Substitutions in a nanobody against an archaeal TATA-box-binding protein

The target is the TATA-box-binding protein of a Euryarchaeota archaeon, possibly just one domain of it. Proteins of this family recognize promoter DNA.

Target sequence: MSDEGLKSENGEMLAEFSLGKAVLLELANERFNDINLDNNINALRIDAKRHECRIILFSNGKGIVLGQKSRKVIELAVSYWKNLLEKEGTLA

The site is a stretch of strands with adjoining loops. The target's strands present hydrophobic L14, I56, F58, I64 and L66 along with charged E16, R45 and R54, while its loops supply G11 to M13, N40, I41, S59, N60 and G67.

Starting nanobody: QVQLVESGGGLVQPGGSLRLSCAASGFIFSLGLMNWYRQVPGQGLEWVTSILPDGATYYADSVKGRFTVSRDNPKSTVSLQMNSLKPEDTGVYYCMAYDLGKELQEHWGQGTQVTVSS

Numbering is sequential along each chain and follows no antibody scheme. Every structure and every change in binding described here is computed, and none is measured. Each candidate carries one substitution in the binder and is compared with the incumbent, the best design so far, which at first is the starting nanobody.

Problem. Does L31→N give the binder better predicted affinity than the incumbent has?

Solution. No, about equal affinity is predicted, and the incumbent stays. In CDR1, L31 rests against target N40, whereas the polar asparagine finds no lasting partner. That contact appears to contribute little.

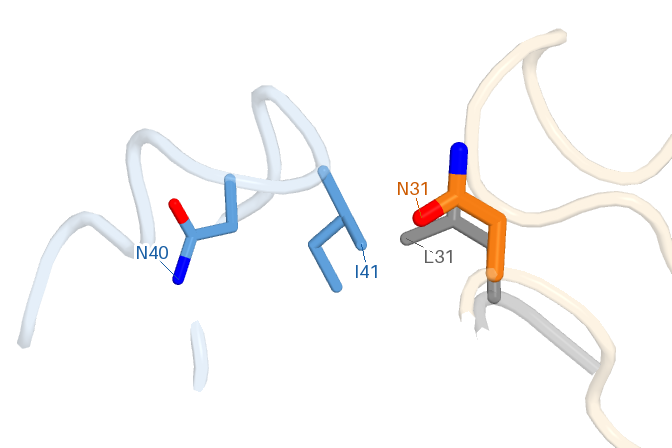
L31→N beside target N40 and I41, with the old side chain in gray, the new one in orange and target residues in blue. Dashes in these pictures mark polar contacts in a single prediction; the text goes by what most predictions agree on, which may be fewer bonds.

Problem. Would L104→N be a gain or a loss for modelled binding?

Solution. A loss. L104, in CDR3, nestles against target F58, G63 and I64, and with asparagine the binder cannot be placed reliably. A polar amide is probably a poor match for this greasy patch.

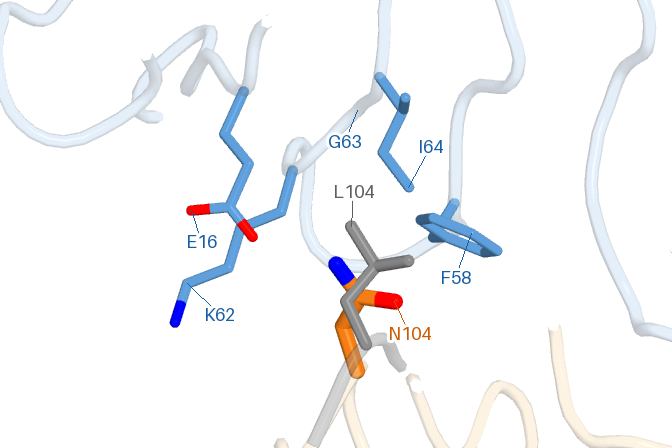
L104→N with target E16, F58, K62, G63 and I64.

Problem. Should L104→F go into an affinity-maturation round?

Solution. No; it is predicted to undermine binding. Phenylalanine keeps the position hydrophobic, yet leucine's fit against target F58, G63 and I64 gives way to an uncertain pose. Together with the asparagine result, this suggests that size and shape matter as well as hydrophobicity.

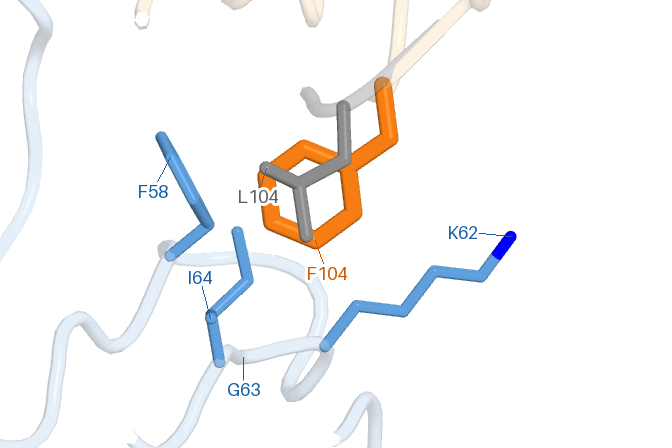
L104→F with target F58, K62, G63 and I64.

Problem. Is predicted binding diminished in the N35→Q variant?

Solution. No, it is about the same, and the incumbent stays. N35, in CDR1, grazes target L14, while the longer glutamine grazes target L6 and E16. The pose shifts: binder W47, for example, trades target E12 and L14 for L6. The gains and losses seem to cancel.

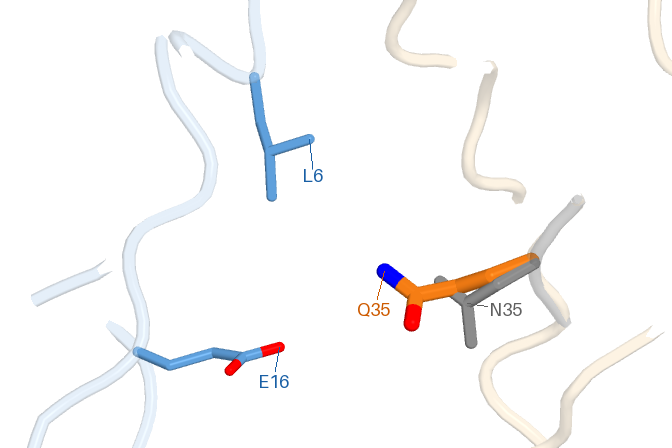
N35→Q with target L6 and E16, the old binder laid onto the new pose.

Problem. Would Y58→K help or hurt the modelled interaction?

Solution. Hurt. The CDR2 tyrosine lies against target R54, L66 and G67, and the lysine variant has no dependable pose. Lysine gives up a broad ring and would bring positive charge near the target's arginine, and either could be costly.

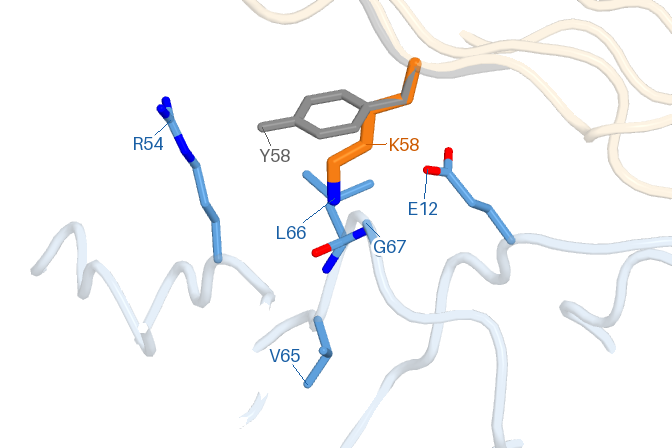
Y58→K with target E12, R54, V65, L66 and G67, the variant laid onto the earlier design's pose.

Problem. Does M96→W improve on the incumbent's predicted affinity?

Solution. No, poorer affinity is predicted. M96, at the base of CDR3, has no regular contact with the target, yet tryptophan leaves the docking uncertain. The contacts do not explain this, though the bulky ring may disturb the binder's own packing.

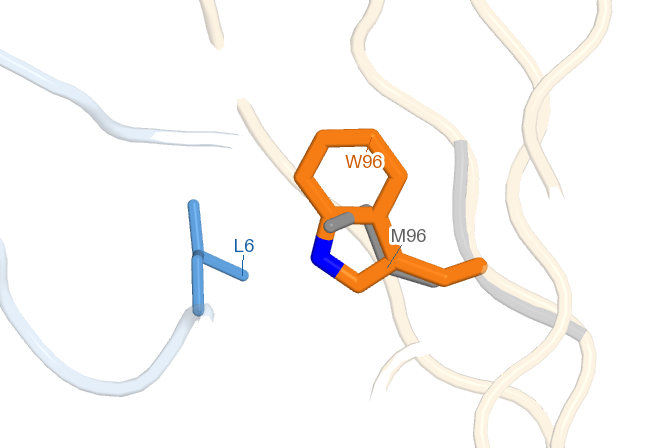
M96→W with target L6, the variant laid onto the earlier design's pose.

Problem. Would Y58→Q be a gain or a loss for predicted binding?

Solution. A loss. Tyrosine's packing against target R54, L66 and G67 again gives way to an unreliable pose. Glutamine is uncharged, so repulsion cannot account for both results at this position. The missing aromatic ring is the likelier common cause.

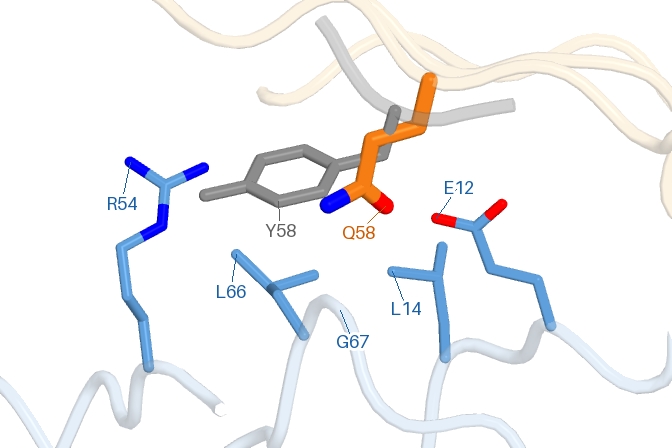
Y58→Q with target E12, L14, R54, L66 and G67.

Problem. Should L33→G be taken into affinity maturation?

Solution. No; it is expected to weaken binding. L33, in CDR1, only brushes target I56, I64 and L66, but the glycine variant has no convincing placement. Even in light contact, leucine may fill space over this hydrophobic surface or steady its own loop.

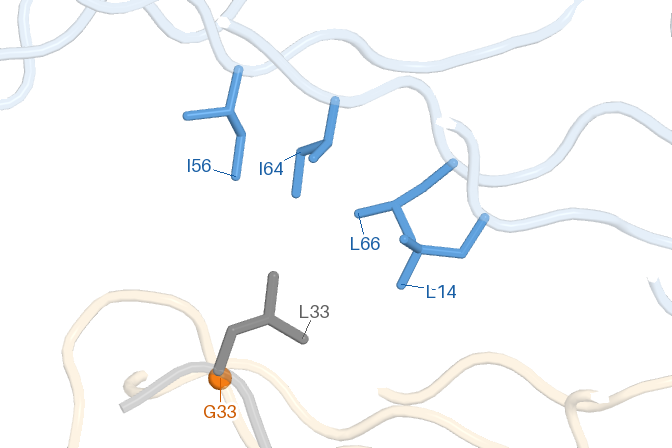
L33→G with target L14, I56, I64 and L66, the variant laid onto the earlier design's pose.

Problem. Is modelled binding diminished in the L100→I variant?

Solution. Yes, diminished. L100, in CDR3, sits against target I41 and F58, and with isoleucine the pose becomes doubtful. The two side chains are isomers, but isoleucine branches nearer the backbone, which may spoil the fit or alter the loop.

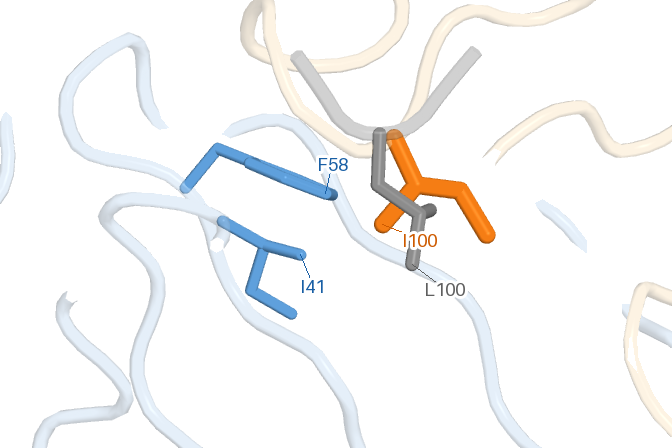
L100→I with target I41 and F58.

Problem. Would L33→K help or hurt the predicted interaction?

Solution. Hurt. Leucine's light contact with target I56, I64 and L66 is replaced by no trustworthy arrangement. Lysine restores the bulk that glycine lacks but carries a charge, so the position seems to call for a side chain that is both substantial and nonpolar.

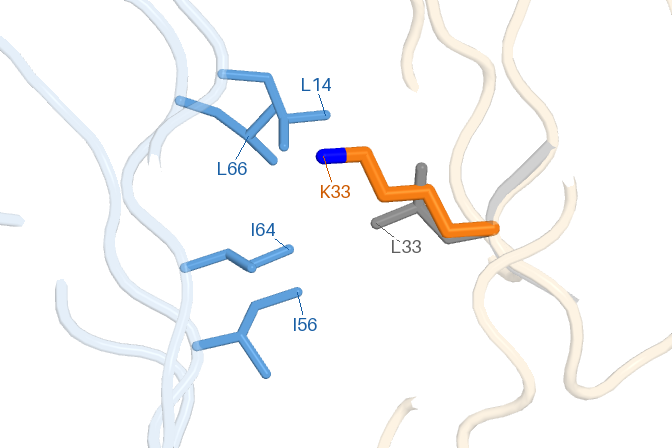
L33→K with target L14, I56, I64 and L66, the variant laid onto the earlier design's pose.

Problem. Does S50→W give better computed affinity than the incumbent has?

Solution. No, it is about equal, and the incumbent stays. The small CDR2 serine skims target L14 and L66, and tryptophan packs against these and target M13. However, the pose shifts. Binder L31 gains target I41, but binder W47 loses target E12 and L14, and binder Y58 loses target L66. The new ring apparently displaces about as much as it adds.

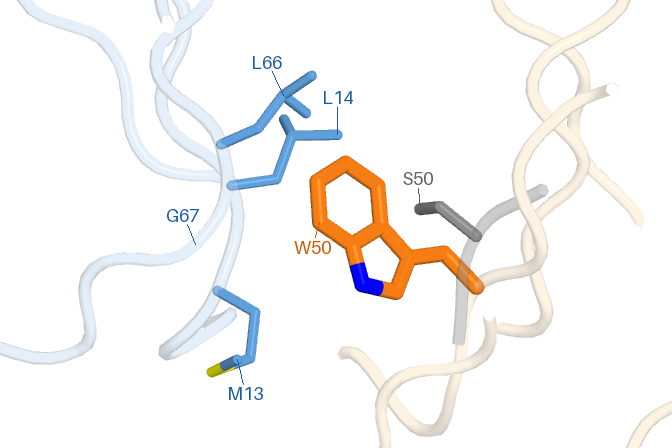
S50→W with target M13, L14, L66 and G67.

Problem. Would E106→K be a gain or a loss for modelled binding?

Solution. A large gain, and this candidate becomes the incumbent. In CDR3, E106 holds a negative charge close to target E16, whereas lysine forms a salt bridge with it. Turning repulsion into attraction probably explains most of the effect. Other contacts adjust: binder L31, W47 and Y58 pick up target I41, G11 and M13 respectively, while binder D61 leaves target G11 and binder K64 loses its salt bridge to target E12.

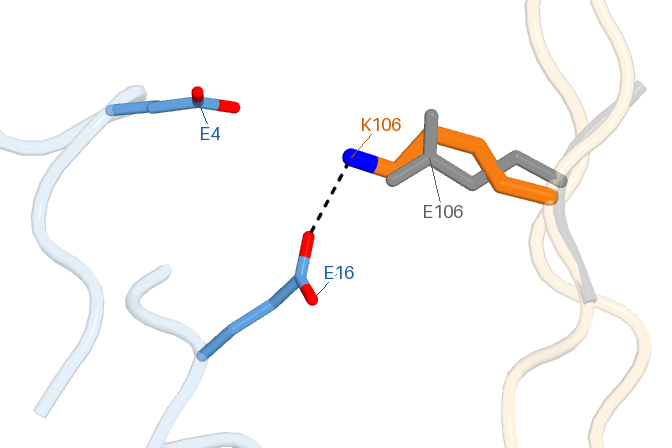
E106→K with target E4 and E16.

Problem. Should G101→L join an affinity-maturation round?

Solution. No; it is predicted to undermine binding badly. The CDR3 glycine just reaches target I41, leucine just reaches target N40, and binder W47 loses target G11. These small changes do not explain so large a drop. Perhaps the loop needs a backbone shape that glycine adopts most easily.

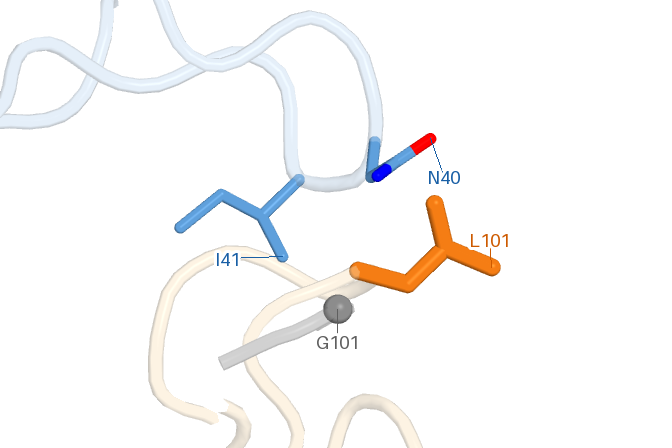
G101→L with target N40 and I41.

Problem. Is predicted binding diminished in the E103→S variant?

Solution. Yes, greatly. In the incumbent, E103 of CDR3 leans on target F58, while the short serine only grazes target F58 and N60. The pose shifts, binder D54 switches its salt bridge from target R54 to R45, and binder W47 and Y58 lose target G11 and M13 respectively. A side chain long enough to cover the target's phenylalanine seems important.

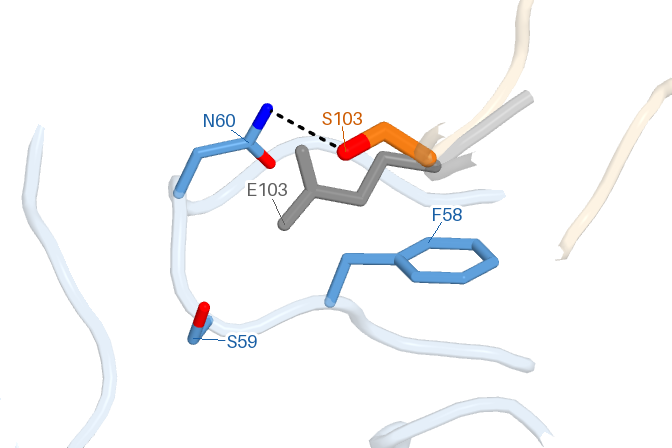
E103→S with target F58, S59 and N60.

Problem. Would K106→H help or hurt the computed interaction?

Solution. Hurt, and by a lot. Lysine's salt bridge to target E16 disappears, and histidine makes no stable contact. Binder Y58 also loses target M13, and binder Y98 loses target I64. Histidine is shorter and mostly uncharged at neutral pH, which suggests that the salt bridge matters beyond simply removing the original repulsion.

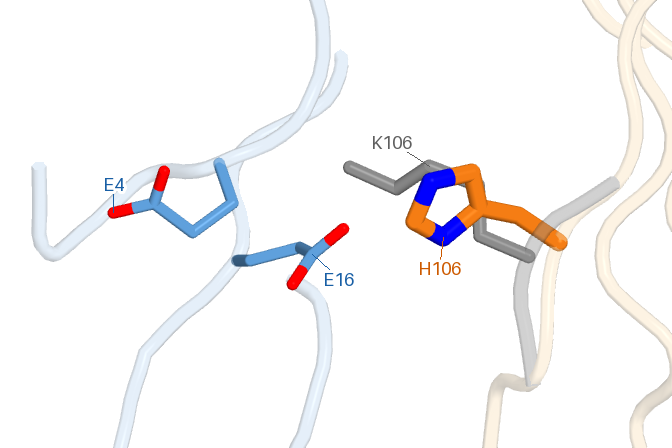
K106→H with target E4 and E16.

Problem. Does E103→Y give better predicted affinity than the incumbent has?

Solution. Yes, better affinity is predicted, and it becomes the incumbent, keeping K106. Glutamate packs against target F58; tyrosine covers target F58 and N60, hydrogen-bonds to target S59 and makes a backbone hydrogen bond with target K62. Binder Y37 gains a hydrogen bond to target E12, and binder L100 reaches target I56. A large ring with a polar tip seems suited to this border between aromatic and polar surface, consistent with serine's poor showing.

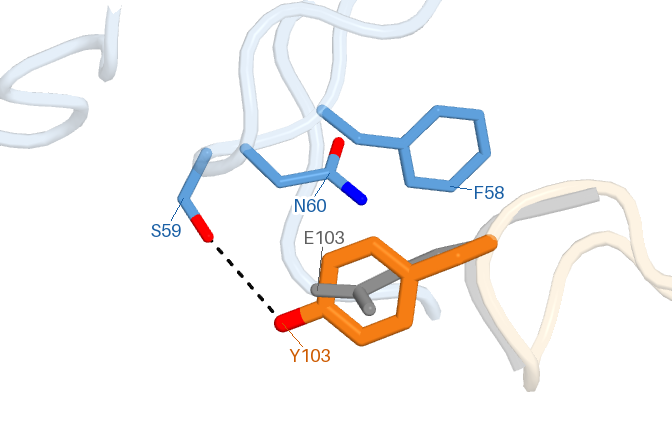
E103→Y with target F58, S59 and N60.

Problem. Would P53→D be a gain or a loss for modelled binding?

Solution. A gain, so D53 joins Y103 and K106 in the new incumbent. The CDR2 proline has no persistent target contact, but aspartate forms a salt bridge with target R45. Binder L33 now packs against target I64, and binder L52 and Y58 meet target L14 as binder W47 leaves it. The charge pairing is the likeliest cause, though removing proline may also let the loop settle.

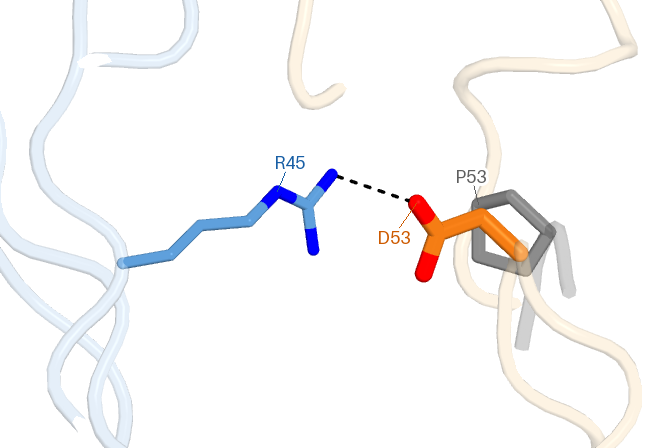
P53→D with target R45.

Problem. Should K106→R go into an affinity-maturation round?

Solution. Optional; predicted binding is essentially unaffected, and the incumbent keeps lysine. Arginine makes the same salt bridge with target E16. Set beside glutamate and histidine, this suggests that any sufficiently long, positively charged side chain can serve here.

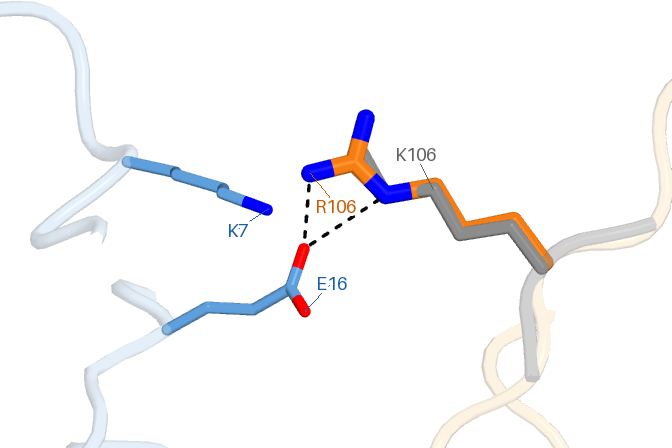
K106→R with target K7 and E16.

The best design overall is the starting nanobody with P53→D + E103→Y + E106→K. It is predicted to bind far better than the start, and its interface is modelled with confidence.

Final sequence: QVQLVESGGGLVQPGGSLRLSCAASGFIFSLGLMNWYRQVPGQGLEWVTSILDDGATYYADSVKGRFTVSRDNPKSTVSLQMNSLKPEDTGVYYCMAYDLGKYLQKHWGQGTQVTVSS

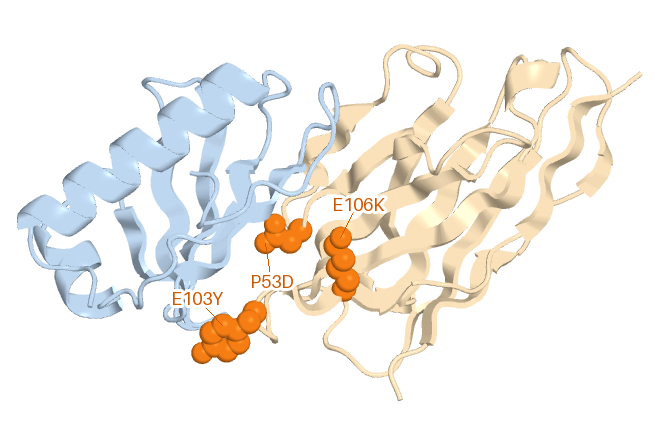
The whole final complex, with the target in pale blue, the binder in pale orange and the side chains that differ from the start as orange spheres.

What does this target want from a binder? The predictions favor a closely fitted hydrophobic center. Binder L100 covers target I41 and I56, L104 covers target F58, G63 and I64, and L33 covers target L14 and I64, with leucine preferred to every alternative tried at these positions. Tyrosine is favored at binder position 58, against target M13, L14 and G67, and at 103, against target F58 and N60. Binder Y37, W47, L52 and Y98 also line the modelled interface, though they are untested here.

Around that center, the predictions favor complementary charges: lysine or arginine at binder position 106 for target E16, and aspartate at 53 for target R45, beside the untested pairing of binder D54 with target R54. They disfavor an acidic or mostly neutral residue at binder position 106, a short side chain at 103, polar replacements at 33, 58 and 104, and added bulk at 96, 101 and 104. Binder positions 31, 35 and 50 tolerate the substitutions tried, with no predicted benefit.